Mutants of a minibinder against ribosomal protein uL10

The target was the large ribosomal subunit protein uL10 from the Patescibacteria group.

Target sequence: MPKTKQQKTAVIDTLSKGLKEAKAVVFANFQGLTVVEAEELRNLCRTENIKVVAAKKTLVKKACEQAGYEVNPKEFEGGIATFYGVGDEVAPARIVNNFAKKHEIVKIFGGLLEGKFISADFVQSLATLPSKQELLAKLVSSLNAPVSGLVTVMSGNLRGFVRVLDAYKNSKASV

Starting binder sequence: SFEEYKEKLLESEELREIYNKYLELKKKDPLLAMVFEIYFGPLMELFGGDVEKAKEPLKKLIDYFIDKANQ

Predicted starting complex, target first:
């Protein structure tokens, strides 16, 4: 059933606002997923606060234009799922790519990173990167710095101290 | 932003090497250079914006992305 003009405008406005606020965006095929599979993907996205909006190619293209982004994906067909969030820039790529490995019908068309279009291949490369917290924890851990030395540096910067503690906790928790 | 630290990175030989590696990365793979900048910001916040204290992890961060660009 085709959407009314009012429904199409609402989708375009919702997507456009999300695209402007998002740190990273992934575009992928959703057609052919069962209802159960689609709900599984939406649930994975909810755990990372990633929004998912399904719309026709023409609506997605208009939303990108309204947000001020140039997107001309040759491979976009029919129904497009747009995944976006304001959190970790790698999370949309990681979730969608990992899901696509288990569900071959999901095809990544590309994405947006820092307002620039990125290819499907680059989205796949992003999915292999550690999170910002994981990478920073590895970099700080490799310094082999004494705990007192870290506390001294970070006492002069309370905000930085909180972030280093989070990085250490995440690094040790991933073991 | 990475551009805000340019003058500080040019003050010493070791820091200049980090800046030069960033320029090489940006020329070879502008998208990976953009990803480096995304990780650079939080790393500098951990060290209060002090490039000398962040020198060693900055070397490792830029080398990590250069290795990615060469793969």
């Amino acid at each position: 059933m085709p959407k009314t003009k009012q429904q199409k405008t609402a989708v375009i406005d919702t997507l456009s606002k999300g695209l402007k606020e998002a740190k990273a965006v992934v575009f992928a095929n959703f057609q052919g997923l069962t209802v159960v599979e689609a709900e599984e993907l939406r649930n994975l996205c909810r755990t990372e606060n990633i929004k998912v909006v399904a719309a026709k190619k023409t609506l997605v293209k208009k939303a990108c234009e309204q947000a001020g982004y140039e997107v001309n994906p040759k491979e976009f067909e029919g129904g497009i799922a747009t995944f976006y969030g304001v959190g970790d820039e790698v999370a949309p790529a990681r979730i969608v790519n990992n899901f696509a490995k288990k569900h071959e019908i999901v095809k990544i068309f590309g994405g947006l990173l820092e307002g620039k279009f990125i290819s499907a291949d680059f989205v796949q490369s992003l999915a292999t990167l550690p999170s910002k917290q994981e990478l920073l924890a590895k970099l700080v851990s490799s310094l082999n710095a004494p705990v007192s030395g870290l506390v001294t540096v970070m006492s002069g910067n309370l905000r930085g101290f909180v972030r280093v503690l989070d990085a250490y906790k995440n690094s040790k928790a991933s073991v | 932003s990475f551009e805000e630290y340019k003058e500080k990175l040019l003050e010493s030989e070791e820091l200049r090497e980090i800046y030069n590696k960033y320029l090489e990365l940006k020329k070879k793979d502008p998208l990976l250079a953009m990803v480096f900048e995304i990780y650079f910001g939080p790393l500098m916040e951990l060290f209060g914006g002090d490039v000398e204290k962040a020198k060693e992890p900055l070397k490792k961060l830029i080398d990590y992305f250069i290795d990615k660009a060469n793969q």

All structures and binding effects described here were inferred by computation, and none was observed in an experiment.

1. The first mutant had lysine in place of the binder's Ile38 and leucine in place of Pro42. Ile38 had rested against target Glu89, Leu113 and Glu114, while Pro42 only grazed target Lys132 and Leu136. The substitutions were predicted to reduce affinity, so the starting sequence remained the working design. No reliable binding mode emerged. Lost nonpolar packing at 38 or crowding at 42 could have been responsible.

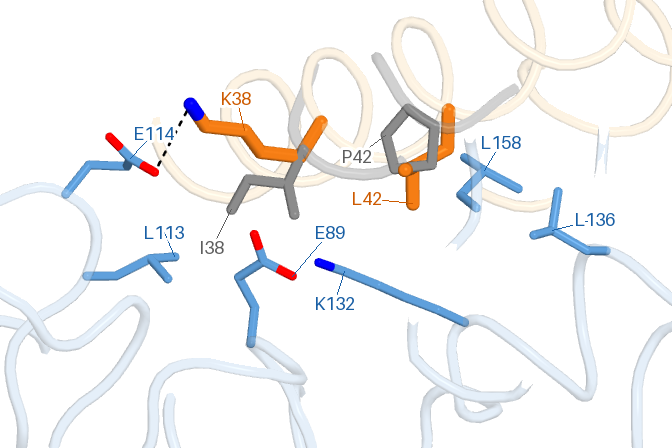
Lysine in place of Ile38 and leucine in place of Pro42, with old side chains gray, new ones orange, and target residues, including Glu89, Leu113, Glu114 and Leu136, blue. The close-ups each come from a single predicted structure, whose polar contacts are dashed; a bond that most other predictions lack is treated as absent in the text.

2. Isoleucine went in place of Met34, which had touched target Leu113 and Glu114, and glycine in place of Pro42, beside target Lys132 and Leu136. Relative to the working design, the pair seemed to strongly favor complex formation in the model, and both edits were kept. Ile34 met target Glu114 and Lys116, while Gly42 made as little contact as the proline had. Binder Tyr39, Phe47 and Tyr64 gained contacts with target Ser131, Val140 and Leu135, respectively. Removing a proline from within a helix may have let the whole face settle, although neither edit was tested alone.

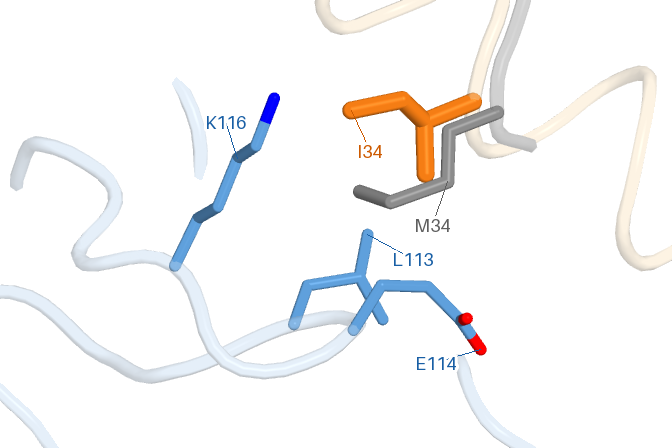
Isoleucine in place of Met34, beside target Leu113, Glu114 and Lys116.

3. This mutant carried valine in place of Leu32, which had brushed target Phe122, and tryptophan in place of Leu61, which had nestled among target Leu135, Leu136 and Leu139. The edits likely disfavored complex formation by a wide computed margin and were dropped. The binder could not be placed with confidence. An indole ring may simply have been too large for a space that suited leucine.

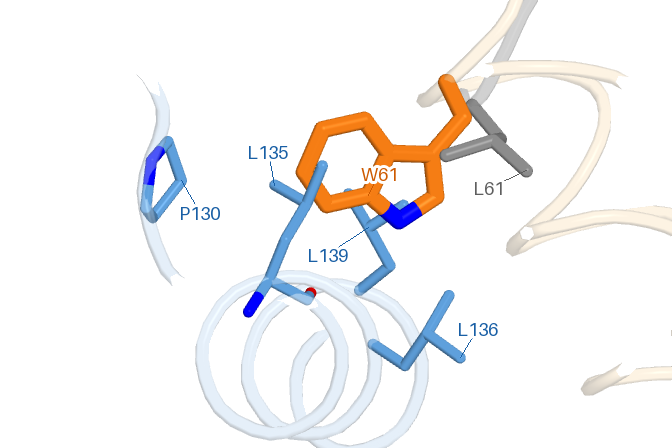
Tryptophan in place of Leu61, overlaid on the earlier pose near target Leu135, Leu136 and Leu139.

4. Alanine went in place of Leu32, glutamate in place of Ile34 and serine in place of Tyr39. On the target, Leu32 had grazed Phe122, Ile34 had touched Glu114 and Lys116, and Tyr39 had hydrogen-bonded to the Pro130 backbone while lying against Ser131, Lys132 and Leu135. The substitutions greatly reduced predicted affinity and were not kept. There was no dependable complex to inspect, but serine is probably too short to do the tyrosine's job, and the new glutamate may have been repelled by target Glu114.

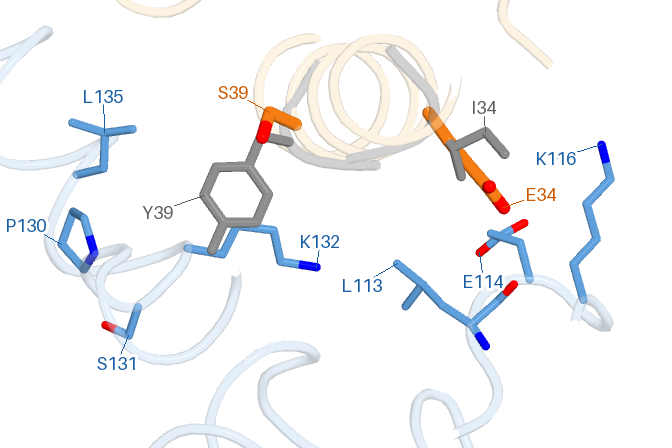
Serine in place of Tyr39 and glutamate in place of Ile34, overlaid on the earlier pose near target Glu114, Lys116, Pro130 and Leu135.

5. Next came threonine in place of Lys60 and tyrosine in place of Lys68. Lys60 had lain on target Leu139 and hydrogen-bonded to Ser142, and Lys68 had done likewise with target Leu129 and Thr128. Against the working design, which stayed unchanged, the pair appeared to strongly disfavor modelled complex formation. Its docking was uncertain. Lysine offers a flexible nonpolar stem with a charged tip, a combination that may have mattered at either site.

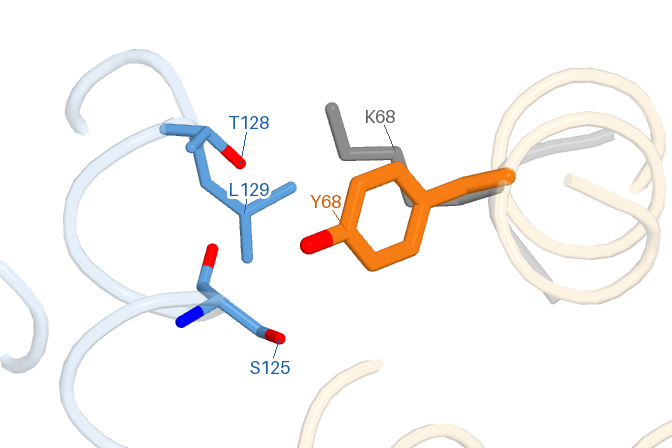
Tyrosine in place of Lys68, overlaid on the earlier pose near target Ser125, Thr128 and Leu129.

6. Proline was put in place of Glu56, which had touched target Leu143, and leucine in place of Tyr64, which had covered target Leu129, Pro130 and Leu135. The edits were expected to disfavor complex formation severely and were discarded. No convincing pose was found. Proline lacks the amide hydrogen that a helix uses and could have distorted this one, while leucine may have covered less of the target than the aromatic ring.

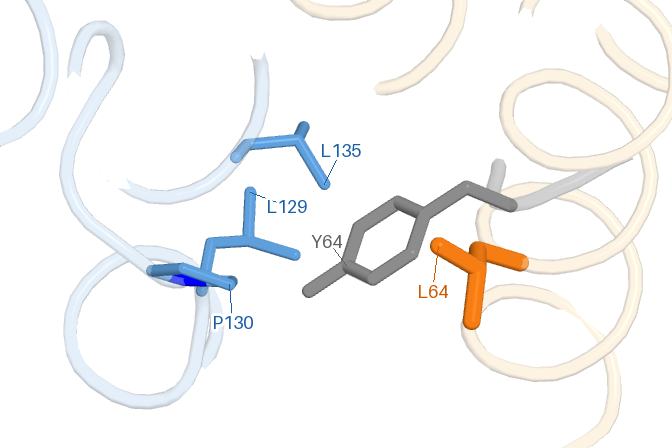
Leucine in place of Tyr64, beside target Leu129, Pro130 and Leu135.

7. This mutant had lysine in place of Ile38, the neighbor of target Glu89, Leu113 and Glu114, and serine in place of Lys68, the partner of target Thr128 and Leu129. The substitutions sharply reduced computed affinity and were set aside. Lys38 kept both glutamate contacts and formed a salt bridge with target Glu114, but lost target Leu113. Ser68 lost the hydrogen bond and hardly reached target Leu129. The new charge pair apparently did not make up for what the two sites gave away.

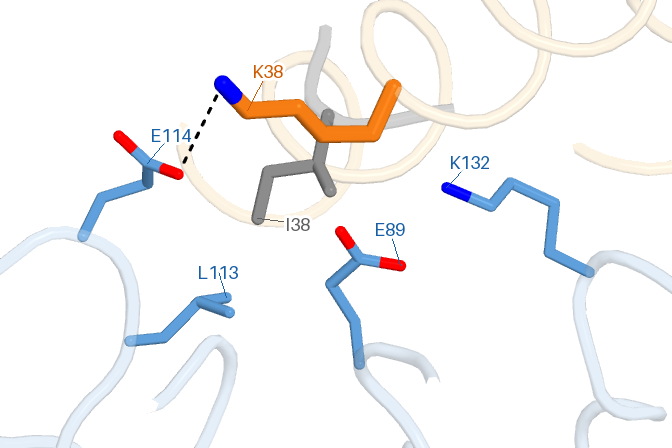
Lysine in place of Ile38, beside target Glu89, Leu113, Glu114 and Lys132.

8. Tyrosine went in place of Glu45, which had skimmed target Arg159, and arginine in place of Leu46, which had leaned on target Leu136 and Leu158. Relative to the working design, complex formation seemed much less favorable in the prediction, and neither edit was retained. The binding mode was unresolved. Putting a charge between two leucines was a plausible cost, though the tyrosine may have contributed.

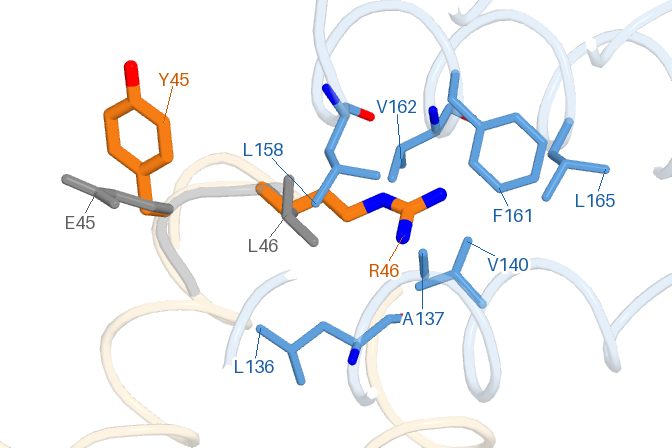
Arginine in place of Leu46 and tyrosine in place of Glu45, overlaid on the earlier pose near target Leu136, Leu158 and Val162.

9. Here methionine stood in place of Leu43, leucine in place of Pro57 and isoleucine in place of Leu61. On the target, Leu43 had touched Leu136; Pro57 had touched Leu139, Val140 and Leu143; and Leu61 had touched Leu135, Leu136 and Leu139. The edits were predicted to disfavor complex formation heavily and were dropped. No trustworthy pose remained. All three replacements were nonpolar, which suggested that shape mattered here as well as hydrophobicity.

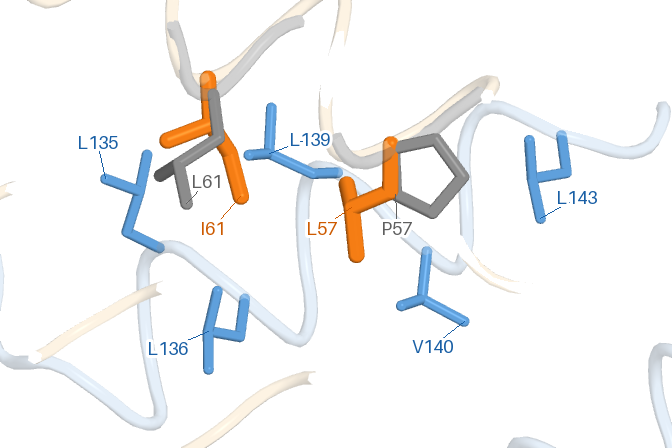
Isoleucine in place of Leu61 and leucine in place of Pro57, overlaid on the earlier pose near target Leu135, Leu139 and Leu143.

10. Methionine went in place of Leu31, which had rested on target Ile118 and Phe122, and aspartate in place of Tyr39, which had engaged target Pro130 through Lys132 as well as Leu135. The substitutions greatly reduced expected affinity, and the working design stood. The model gave no secure placement. A short, charged aspartate would probably supply neither the ring's packing nor its backbone hydrogen bond, although the methionine's effect could not be separated out.

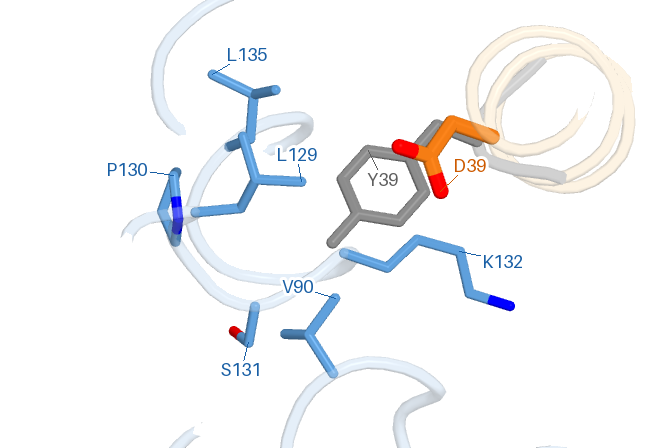
Aspartate in place of Tyr39, overlaid on the earlier pose near target Pro130, Ser131, Lys132 and Leu135.

11. This mutant carried isoleucine in place of Leu43 and alanine in place of Leu46. Both leucines had contacted target Leu136, and Leu46 also reached target Leu158. Compared with the working design, the pair seemed to disfavor modelled complex formation and was not kept. Ile43 only brushed target Leu136 and Leu139, and Ala46 retained just Leu158. Binder Tyr39 traded target Ser131 for Val90, while binder Phe47 and Pro57 lost target Val140 and Leu143, respectively. Thinner packing around target Leu136 probably loosened the neighboring interface.

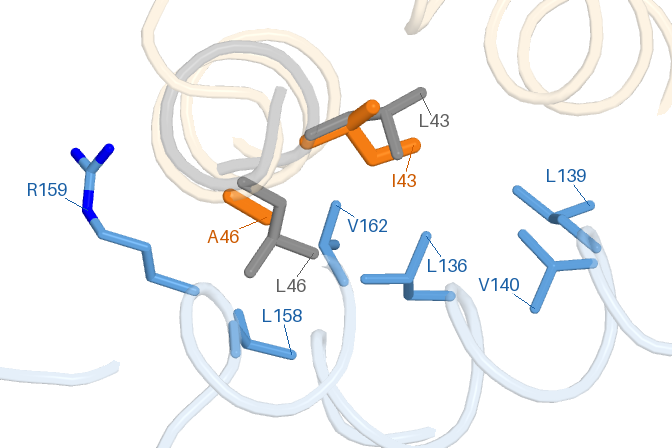
Alanine in place of Leu46 and isoleucine in place of Leu43, beside target Leu136, Leu139 and Leu158.

12. Tryptophan was put in place of Leu31, which had touched target Ile118 and Phe122, and methionine in place of Lys68, which had engaged target Thr128 and Leu129. By computation, the edits likely made complex formation far less favorable, and both were discarded. The arrangement of the chains was uncertain. Tryptophan may have been too bulky, and methionine, though long, lacks lysine's charged, hydrogen-bonding tip.

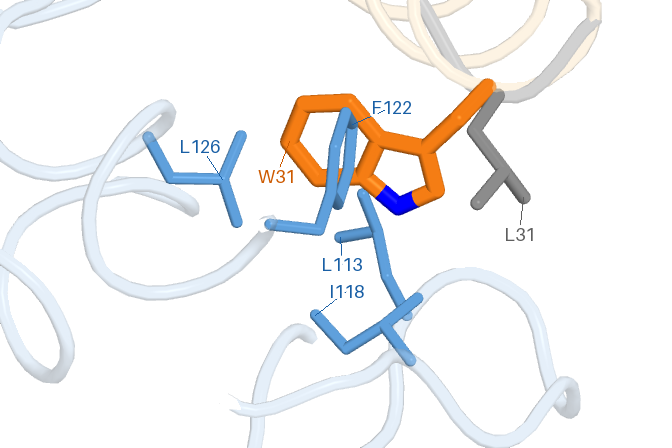
Tryptophan in place of Leu31, overlaid on the earlier pose near target Ile118, Phe122 and Leu126.

13. Asparagine went in place of Asp29, proline in place of Leu31 and methionine in place of Ile34. Asp29, in a loop, had made no steady target contact; Leu31 had touched target Ile118 and Phe122, and Ile34 target Glu114 and Lys116. The substitutions enhanced predicted affinity, and this mutant became the working design. Asn29 still had no steady partner, Pro31 kept target Phe122, and the restored Met34 spanned target Leu113, Glu114 and Phe122. Binder Val35 gained target Leu129 as binder Tyr64 lost it, and Lys68 gave up its earlier hydrogen bond to target Thr128, though it bonded to that residue's backbone. Methionine's reach may have helped, but its share was not isolated.

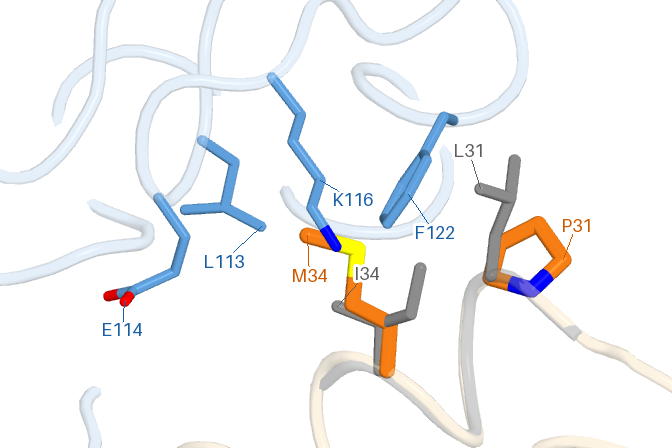
Methionine in place of Ile34 and proline in place of Leu31, with the old binder overlaid on the new pose near target Leu113, Glu114 and Phe122.

14. Next came leucine in place of Pro57, which now touched target Leu139, and tryptophan in place of Leu61, which lay against target Leu135 and Leu139. Relative to the working design, the pair appeared to strongly disfavor computed complex formation and was rejected. No reliable complex emerged. Both edits added bulk facing the same target helix and may have held the surfaces apart.

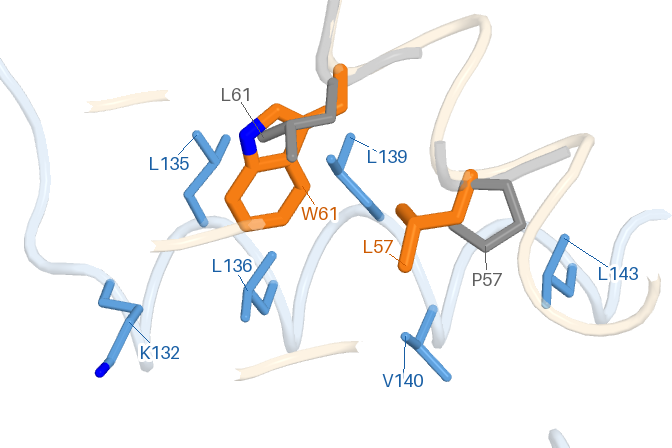
Tryptophan in place of Leu61 and leucine in place of Pro57, overlaid on the earlier pose near target Leu135, Leu136 and Leu139.

15. Glutamate went in place of both Lys60 and Lys68. They had rested on target Leu139 and Leu129 and hydrogen-bonded to target Ser142 and the Thr128 backbone, respectively. The edits were predicted to disfavor complex formation greatly and were dropped. The glutamates kept the leucine contacts but made neither hydrogen bond, and binder Pro57 lost target Leu139. Glutamate's side chain cannot donate a hydrogen bond as lysine's does, and the charge reversal itself may also have been costly.

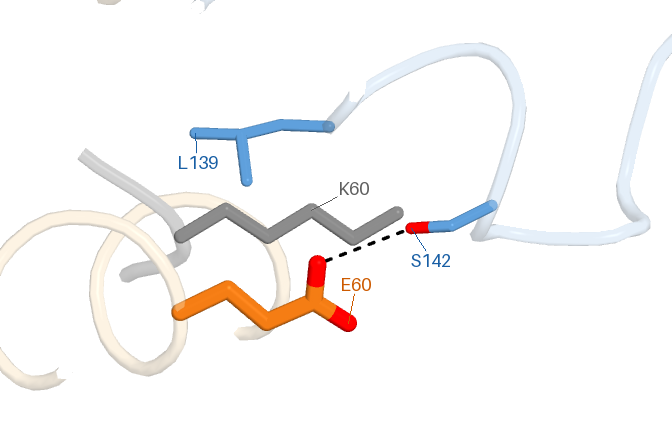
Glutamate in place of Lys60, beside target Leu139 and Ser142.

16. This mutant had phenylalanine in place of Pro31, which had touched target Phe122, and serine in place of Lys68, which had engaged target Thr128 and Leu129. The substitutions sharply reduced modelled affinity and were not retained. Phe31 reached target Ile118 and Phe122, while Ser68 lost the hydrogen bond and scarcely met target Leu129. Binder Val35 gained target Leu126, but it and Met34 lost target Phe122, and binder Phe65 lost target Leu129. The new ring may have displaced its neighbors while the serine weakened the patch around Leu129.

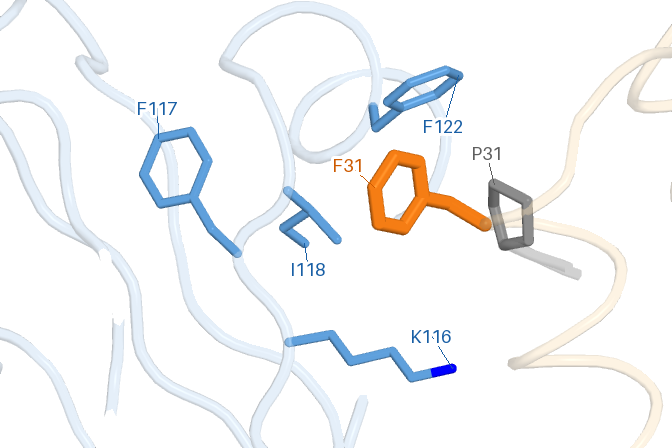
Phenylalanine in place of Pro31, beside target Lys116, Phe117, Ile118 and Phe122.

17. Alanine stood in place of Met34, which had spanned target Leu113, Glu114 and Phe122, and valine in place of Leu43, which had touched target Leu136. Against the working design, predicted complex formation seemed far less favorable, so neither edit stayed. The binder shifted, with Ala34 keeping only target Phe122 and Val43 still on target Leu136. Binder Val35 gained target Leu126, and binder Phe47 lost target Val140. The shorter side chains probably left gaps that the movement could not close.

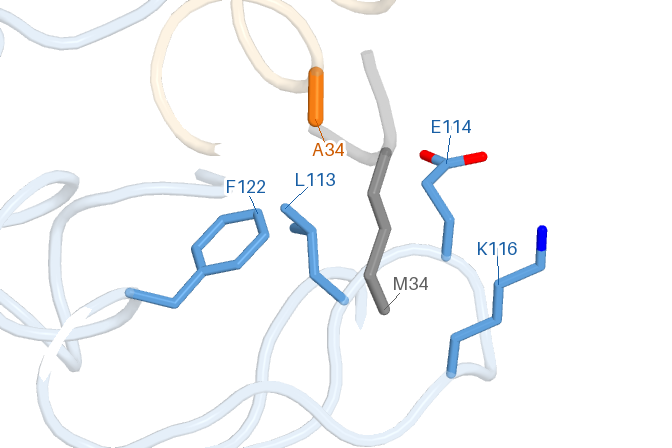
Alanine in place of Met34, beside target Leu113, Glu114 and Phe122.

18. Aspartate went in place of Pro31, which had touched target Phe122, and alanine in place of Pro57, which had touched target Leu139. In the prediction the edits likely favored complex formation, and both were kept. Asp31 stayed against target Phe122, and Ala57 only grazed target Leu139 and Leu143. Binder Val35 gained target Leu126, while Lys60 lost its hydrogen bond to target Ser142. These contacts did not readily explain the gain, which may have come from relieving two helices of proline.

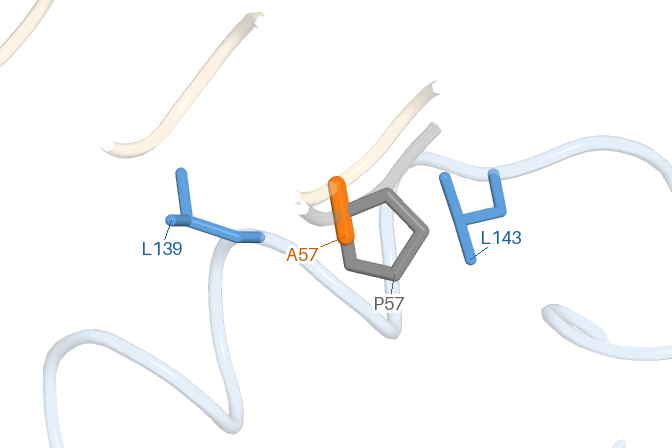
Alanine in place of Pro57, beside target Leu139 and Leu143.

That mutant was the best design overall, with a confidently modelled interface and far better predicted binding than the start. It differed from the starting binder at Asn29, Asp31, Gly42 and Ala57.

Final binder sequence: SFEEYKEKLLESEELREIYNKYLELKKKNPDLAMVFEIYFGGLMELFGGDVEKAKEALKKLIDYFIDKANQ

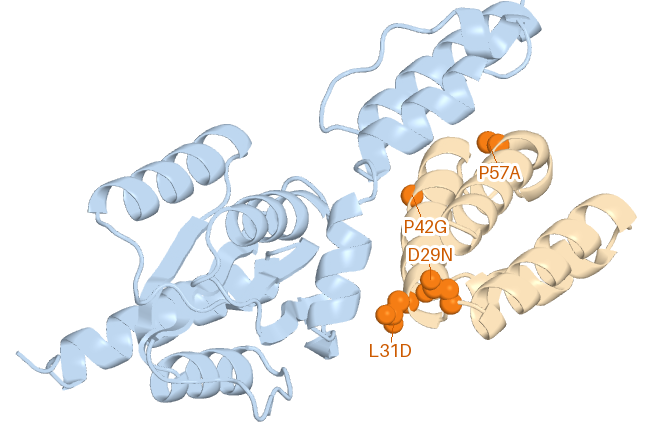
The whole final complex, with the target pale blue, the binder pale orange and the side chains that differ from the start as orange spheres.

The predictions favored a closely fitted, largely nonpolar face on two binder helices. Met34, Val35 and Ile38 covered the target patch around Leu113 and Phe122, while Leu43, Leu46, Phe47 and Leu61 met target Leu135, Leu136, Leu139, Val140 and Leu158. Between these patches, the binder's aromatic Tyr39, Tyr64 and Phe65 lay along the target from Leu129 to Leu135, with Tyr39 hydrogen-bonding to the backbone of target Pro130 and Lys132. Lysine was preferred at binder positions 60 and 68, even though neither kept its hydrogen bond in the final model.

Because edits always came in groups, the preferences at single positions remained inferences. The models favored small residues other than proline at binder positions 42 and 57, and accepted proline or aspartate at 31. They disfavored mutants with large rings at 31 or 61, positive charge at 38 or 46, short polar residues at 39, or trimmed or reshaped side chains at 43, 46 and 61.